Designing a nanobody against phosphoheptose isomerase

The target is a bacterial phosphoheptose isomerase, an enzyme of heptose sugar synthesis. The site spans helices and neighbouring loops, mixing hydrophobic patches with polar and charged side chains.

Target sequence: MTNIENLSSALAEHQNVMSKLTALLPQIAAVANEMRACLKRGGKILLMGNGGSAADSQHIAAEIVGRYKKERRGLPSIALTTDTSIITSVGNDFGFEFIFSRQVEALCTPLDLVIGLTTSGNSPNVVRAIETAKEIGATTVGMTGGTGGKLAVLCDFCLIMPSSDTPRIQEAHIFVGHSLCELLEAD

Starting nanobody, 119 residues: QVQLVESGGGLVQAGGSLRLSCAASGSISSSNNMGWYRQAPGKQRELVAAIFSDGDPIYADSVKGRFTISRDNAKNTVYLQMNSLKPGDTAVYYCNLNELRGWIEYEYWGQGTQVTVSS

Structure prediction before any mutation:
């Protein structure tokens, strides 16, 4: 296969995944309503993920704290992917599967909403964080792909991207993240 | 490289019991969970149960109270005790392992074992 043939195939699959998101729009809107309710009651939005999903978590948090498109006050959100001192100390002392759940334990309240980004739905450290958030009584949201994995069972809401291919899932995740931010600002 | 080998499937009457086991070979990080998914013909694969290395379990609502997951860390083996089986539990059951090695996550699947529950 030539490089152009490889890129054309990837682009076509991207377009196919995006066209299938139409079926998810009601669920995206429902999650946005939960995020608005969280902020209205004085909660904050916590996000986490690994690799590209760590970048997505930080990207979405920045849109909420800073802004997406509308001039407005900063809204409370934290990506749990950024503090290398916490991550390395928890990883070394307790294990990498606890790097996010330890932060949820310390920072999350029942008023908060926690978003776990994992393309498989099964990343051990994200699953641990969601379990801890549920024990605290926070609202839990999964952003996954494939079958939704463990997050589909655990979360109050799970946005399952219609793909099993990680790059395609993460492209869809950022579209959904932007969509959620746009809806947060609409009201 | 991790390989997962399931065993224990078979044919059973409704109300009966089966025990599935899955042995993982190769090197596994301590940051893992193991579990079981199932897939009936024409349906999507769905989580049945999962368990972390410290014994913390997760169950699908449809199996709570009937199925029990456990693991033996010394053998890197996960077990699914399936009691009060129903015809709706008929599926291929797949062993699953998800692990972190640093920031990189890996996912492994077994070949599957058939469970058939006759009415």

All structures here are modelled, and all binding effects are predicted from them rather than measured. Numbering runs sequentially along each chain, not by an antibody scheme. Each variant is compared with the parent, the best design so far, and every change is in the binder, whose binding loops are CDR1, CDR2 and CDR3.

1. We change F to A at position 52 in CDR2, where the ring rests against target E97, P124, V127 and R128. Should this go into affinity maturation? Result: No; it is predicted to undermine binding. Alanine only grazes target E97, although binder I58 gains contact with target V153. Removing the ring probably leaves a hydrophobic patch uncovered.

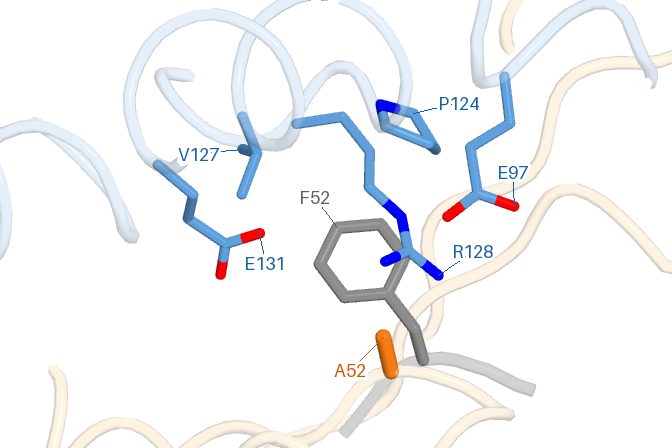
F to A at position 52, with the old side chain gray, the new one orange and target E97, P124, V127 and R128 blue. In every panel, a dashed line is a polar contact in that particular model; the text counts only contacts that most of the models share.

2. This variant changes Y to K at position 59, E to F at position 99 and L to M at position 100. Binder Y59 and E99 only brush the target, while L100 in CDR3 meets target P124 and N125. Does binding go down? Result: No, predicted binding goes up, and this becomes the parent. Methionine keeps those contacts and adds target F96, while positions 59 and 99 stay peripheral. Its flexible reach may help, but this variant alone cannot assign credit.

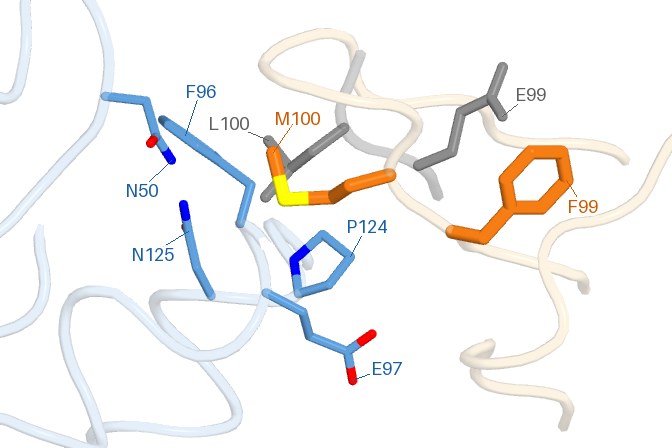
L to M at position 100 and E to F at position 99, near target F96, P124 and N125.

3. Next come A to S at position 50, I to F at position 58 and N to L at position 96. All three old residues touch target K150, N96 only faintly, and I58 also meets target V153 and L154. What is the consequence for binding? Result: Greatly reduced predicted binding. The variant cannot be placed reliably on the target, so its contacts offer no explanation.

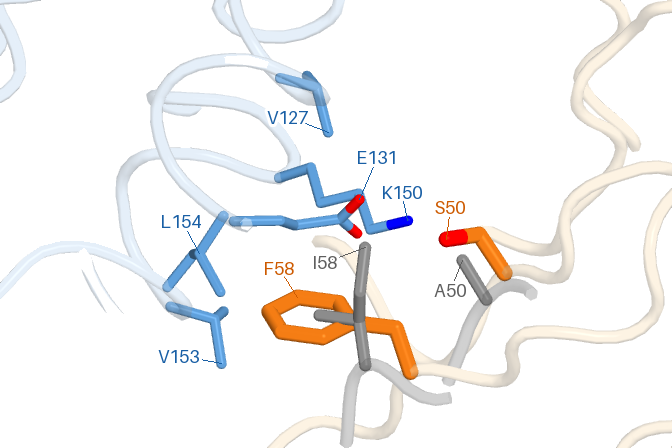
I to F at position 58 and A to S at position 50, near target K150, V153 and L154.

4. We change N to P at position 98 in CDR3, where asparagine hydrogen-bonds to target K150. Does the variant bind less or more avidly than the parent? Result: Less avidly, by prediction. Proline sits against target N122, and binder E105 loses contact with target P124. Losing the amide or stiffening the loop may be responsible, even though binder N96 now bonds to the lysine.

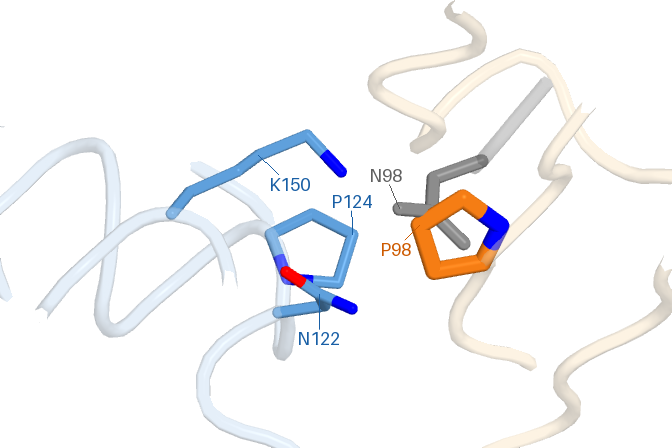
N to P at position 98, beside target N122, P124 and K150.

5. Consider N to Q at position 33, N to Y at position 96 and E to N at position 107. Binder N33 in CDR1 hydrogen-bonds to target K150, while N96 and E107 skim target K150 and N122, respectively. Is binding worse or better? Result: Far worse in the model, with no dependable bound arrangement. Larger side chains might crowd the lysine, but the three effects cannot be separated.

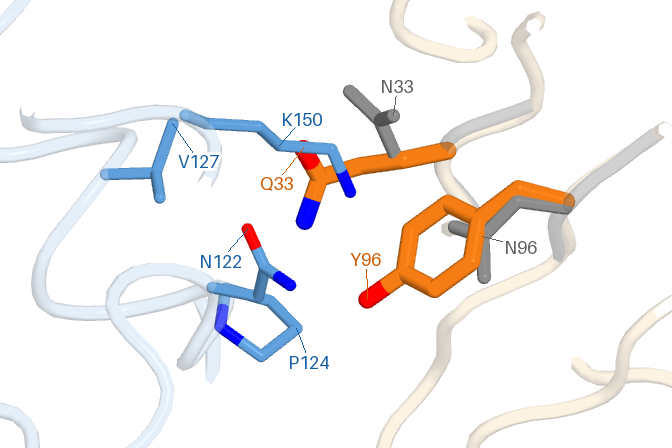
N to Q at position 33 and N to Y at position 96, overlaid on the parent's pose near target N122 and K150.

6. Now A to S at position 50 comes alone, replacing a CDR2 methyl group that lies against target K150. What outcome should we expect? Result: Predicted binding improves, and serine is carried forward. It scarcely reaches the lysine, and binder N33 loses its hydrogen bond there, so the contacts do not explain the gain. The loss in variant 3 therefore probably involves the other changes.

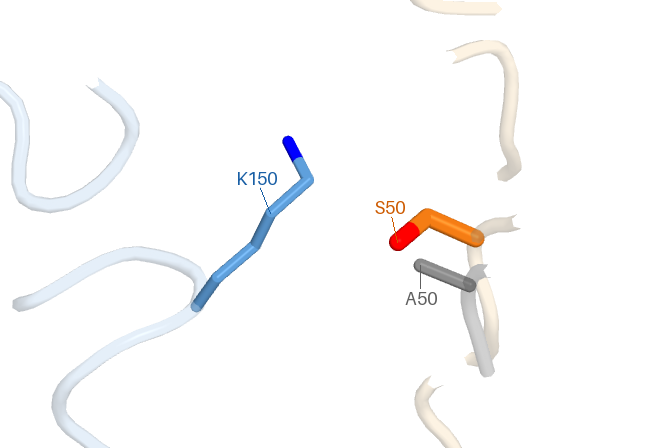
A to S at position 50, beside target K150.

7. We pair N to Q at position 33 with E to N at position 105. Binder N33 now only grazes target K150, while E105 in CDR3 hydrogen-bonds to the side chain and backbone of target S123 and touches P124. Does the pair belong in affinity maturation? Result: No; predicted binding falls sharply, and the placement becomes uncertain. The shorter, neutral asparagine may fail to hold the serine, though position 33 could also contribute.

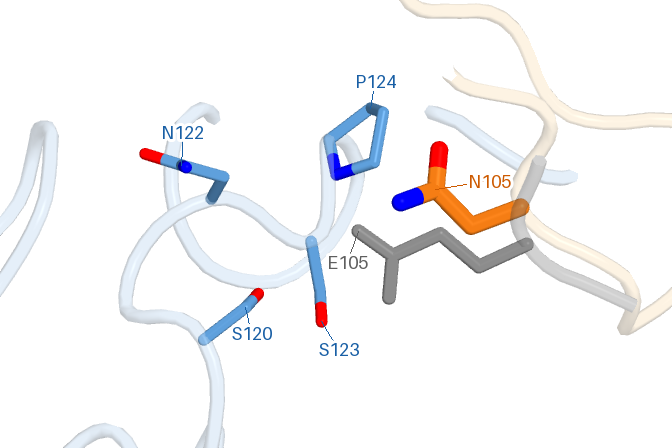
E to N at position 105, near target N122, S123 and P124.

8. Take F to L at position 52, D to R at position 54 and N to M at position 98. The ring covers target E97, V127 and R128, the aspartate forms a salt bridge with target R128, and the asparagine bonds to target K150. Does binding drop? Result: Yes, steeply in the prediction, and no trustworthy pose emerges. Arginine facing arginine suggests repulsion, although the other changes also remove interacting groups.

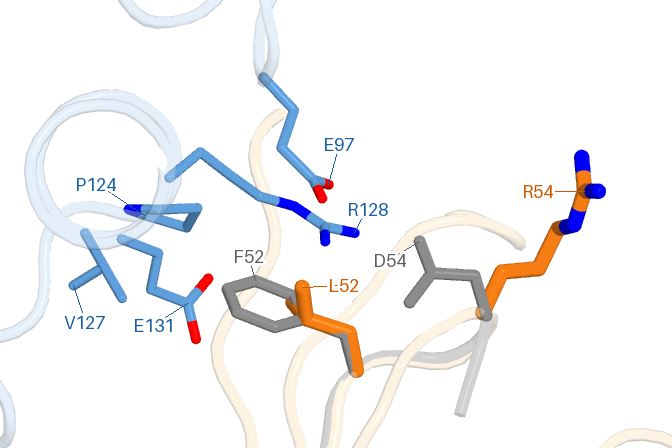
F to L at position 52 and D to R at position 54, overlaid on the parent's pose near target V127 and R128.

9. Here F to I at position 52 accompanies D to N at position 54, replacing the ring and the acid that both engage target R128. How would you summarise the effect? Result: Much reduced predicted binding, without a settled pose. No positive charge is introduced this time, so losing the flat ring, the salt bridge or both seems sufficient.

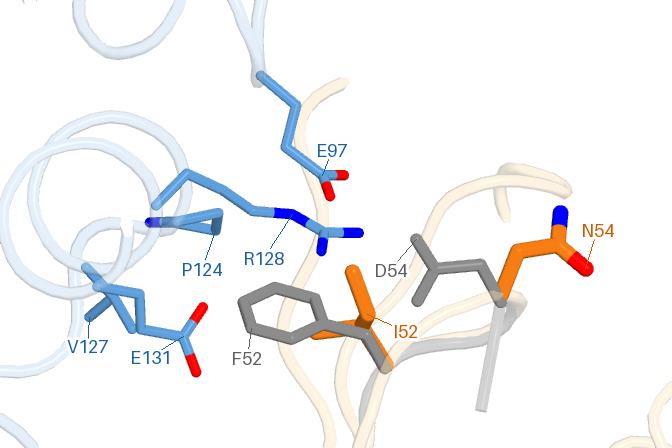
F to I at position 52 and D to N at position 54, overlaid on the parent's pose near target V127 and R128.

10. We change S to G at position 31 and W to L at position 103. The CDR1 serine brushes target E97, and the CDR3 tryptophan spreads across target N50, I87, F96 and I99. Is binding less or more avid? Result: More avid, as computed, and both changes enter the parent. Glycine stays marginal and leucine keeps only target F96, but binder N33 and N96 gain hydrogen bonds to target K150. Smaller residues may let the loops settle better, though neither change is tested alone.

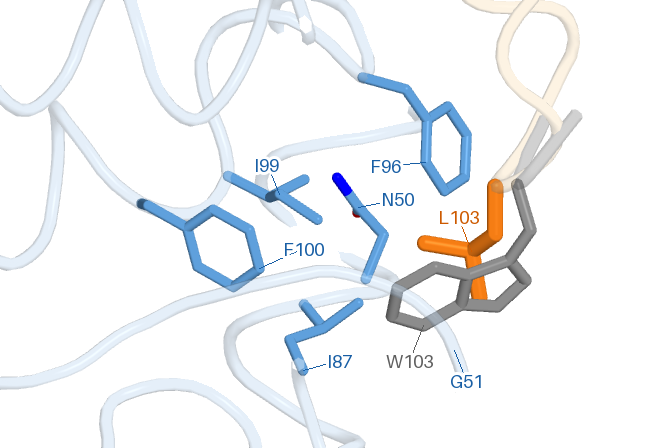
W to L at position 103, near target N50, I87, F96 and I99.

11. This variant has N to H at position 33, D to S at position 56 and I to E at position 58. Binder N33 bonds to target K150, D56 pairs with target R128 near E131, and I58 lies against target E131, K150 and L154. Better or worse? Result: Predicted binding is far worse, and no reliable complex forms in the model. One plausible cost among several is putting an acid beside target E131 in place of a hydrophobic group.

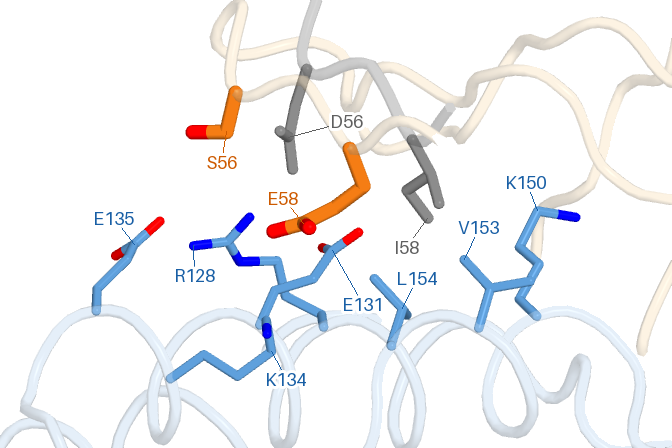
I to E at position 58 and D to S at position 56, near target R128, E131 and L154.

12. We change E to N at position 107 in CDR3, where glutamate hydrogen-bonds to target N122. What is the expected outcome? Result: Greatly diminished predicted binding. Asparagine makes no lasting contact, and the bonds from binder N96 to target K150 and from binder E105 to target N50 disappear. Glutamate's length or charge probably supports a wider polar network.

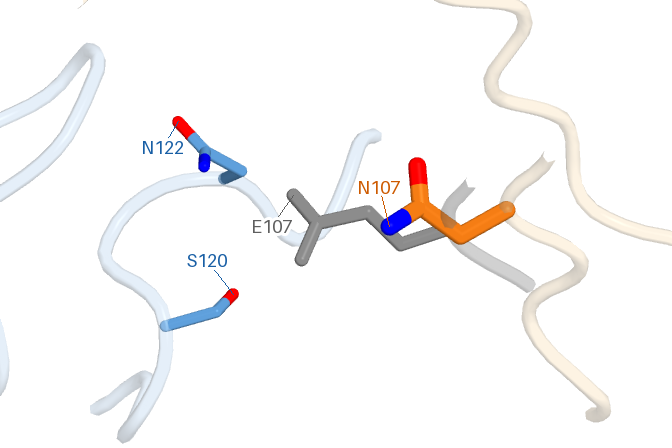
E to N at position 107, near target S120 and N122.

13. Next is L to Y at position 103, where leucine leans on target F96. Should affinity maturation take it up? Result: No; it is predicted to weaken binding severely. Tyrosine still meets that ring, but binder N98, M100 and E105 lose interactions with target P124, N125 and N50, respectively. A bulky aromatic may displace CDR3, which would also fit the gain when tryptophan is replaced.

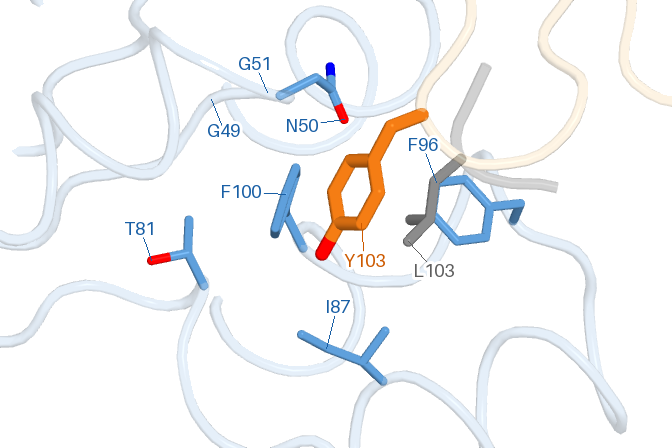
L to Y at position 103, near target N50, I87 and F96.

14. We change S to D at position 50, where serine lightly touches target K150. Does binding decline? Result: Yes, predicted binding declines greatly. Aspartate presses against the lysine and forms a salt bridge, so the contacts alone do not explain the loss. Stripping water from a charged group in a tight space may cost more than the pairing returns.

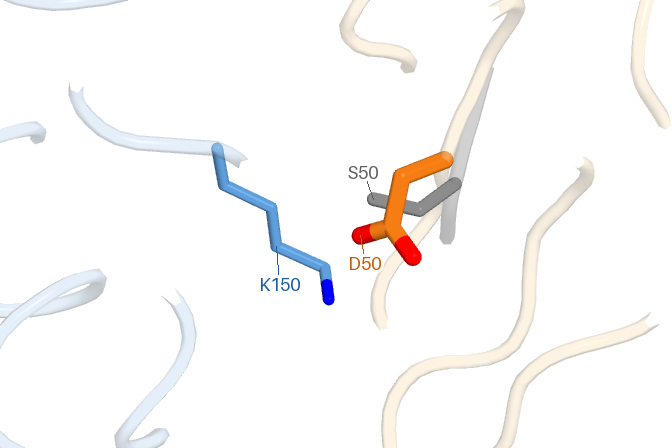
S to D at position 50, beside target K150.

15. Now take S to Q at position 50 with F to Y at position 99. The old residues only skim target K150 and P124, respectively. What follows for binding? Result: A large predicted reduction. Glutamine lies against the lysine and tyrosine stays peripheral, while binder M100 loses target F96 and binder E105 loses target N50. Crowding at position 50 would fit the aspartate result, but tyrosine may share the blame.

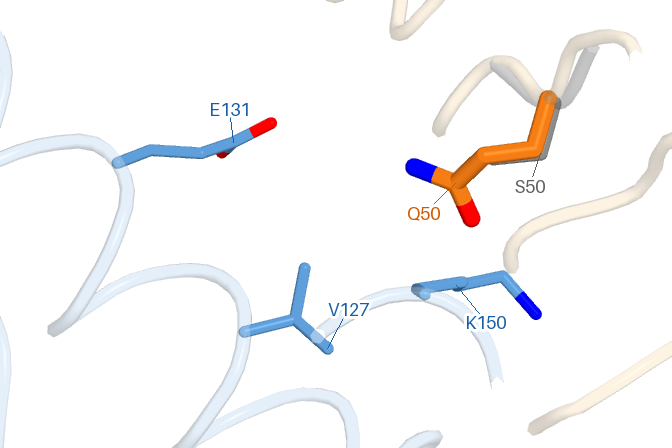
S to Q at position 50, near target V127, E131 and K150.

16. We change M to L at position 100, where methionine touches target F96, E97, P124 and N125. Does this bind less or more avidly than the parent? Result: Less avidly in the model. Leucine touches the same residues, but binder N96 loses its bond to target K150 and binder E105 its packing against target N50. This single change supports methionine, perhaps because an unbranched chain fits more easily.

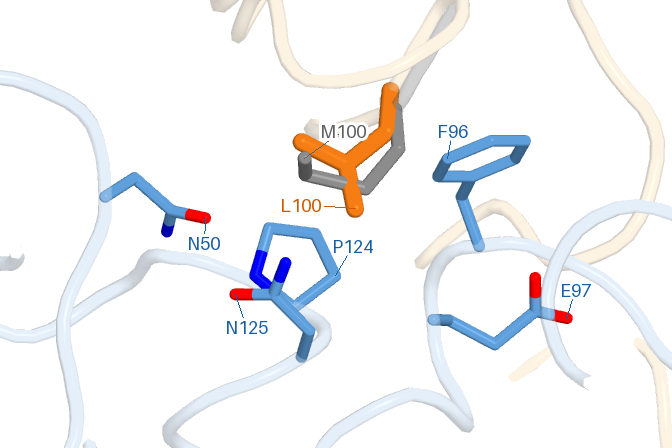
M to L at position 100, near target F96, E97, P124 and N125.

17. Consider N to Q at position 33, M to I at position 100 and G to M at position 102. Binder N33 bonds to target K150, M100 covers target F96, E97, P124 and N125, and G102 grazes target F96. Is binding worse or better? Result: Far worse, by prediction. Glutamine bonds to the backbone of target N122 instead, isoleucine keeps only target F96 and P124, and the new methionine finds no stable partner. The redirected bond and reduced packing may both matter.

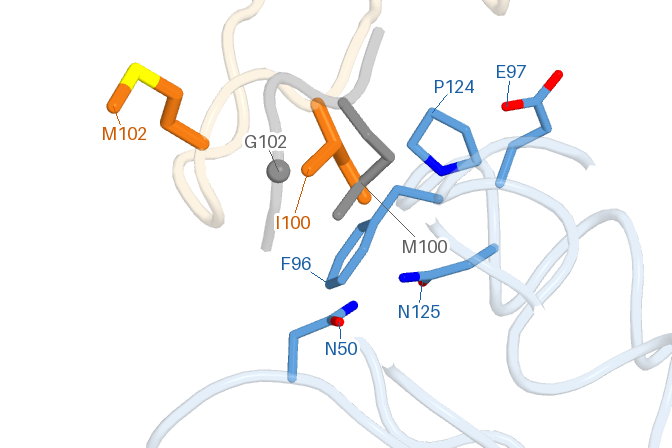
M to I at position 100 and G to M at position 102, near target F96, P124 and N125.

18. We change F to E at position 52, where the ring rests on target V127 and R128. What should we expect? Result: Strongly diminished predicted binding, with no convincing placement. Although glutamate could in principle pair with arginine, this spot appears to need a broad nonpolar face, as the alanine variant also suggests.

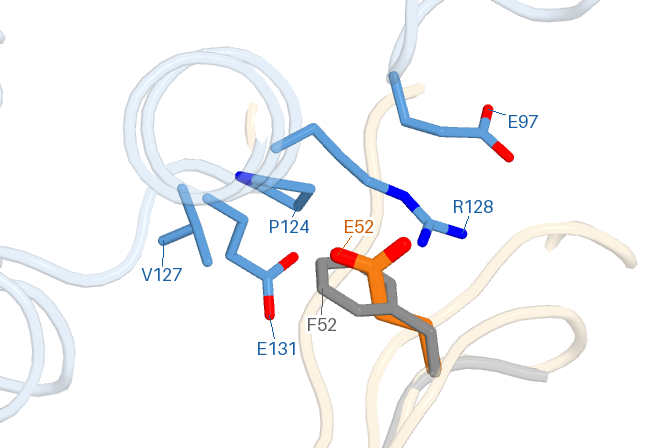
F to E at position 52, overlaid on the parent's pose near target V127 and R128.

The best design overall is variant 10, predicted to bind far better than the start. It carries S to G at position 31, A to S at position 50, Y to K at position 59, E to F at position 99, L to M at position 100 and W to L at position 103.

Final sequence: QVQLVESGGGLVQAGGSLRLSCAASGSISSGNNMGWYRQAPGKQRELVASIFSDGDPIKADSVKGRFTISRDNAKNTVYLQMNSLKPGDTAVYYCNLNFMRGLIEYEYWGQGTQVTVSS

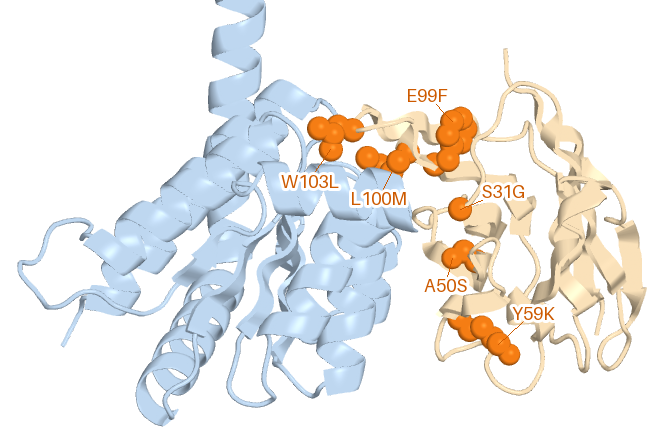
The final complex, with the target pale blue, the binder pale orange and side chains that differ from the start as orange spheres.

What does this target want from a binder? Around target V127 and R128, the predictions favor phenylalanine at binder position 52. Binder D54 and D56 pair with that arginine, and I58 covers target L154, though these three are changed only in combinations. Target K150 is held by binder N33, N96 and framework L47, with a small, neutral serine preferred at position 50.

In CDR3, the predictions favor methionine over leucine at position 100 and leucine over tyrosine at 103, both against target F96. They also favor glutamate at 107 for target N122 and, less certainly, at 105 for target S123 and N50. The separate value of binder G31, K59 and F99 is unknown.

The predictions argue against removing the ring at 52, adding charge or bulk at 50, placing proline at 98 and shortening the glutamates to asparagine. An extra salt bridge or a larger contact patch is not enough by itself: the favored side chains appear to be those that fit together with their neighbours.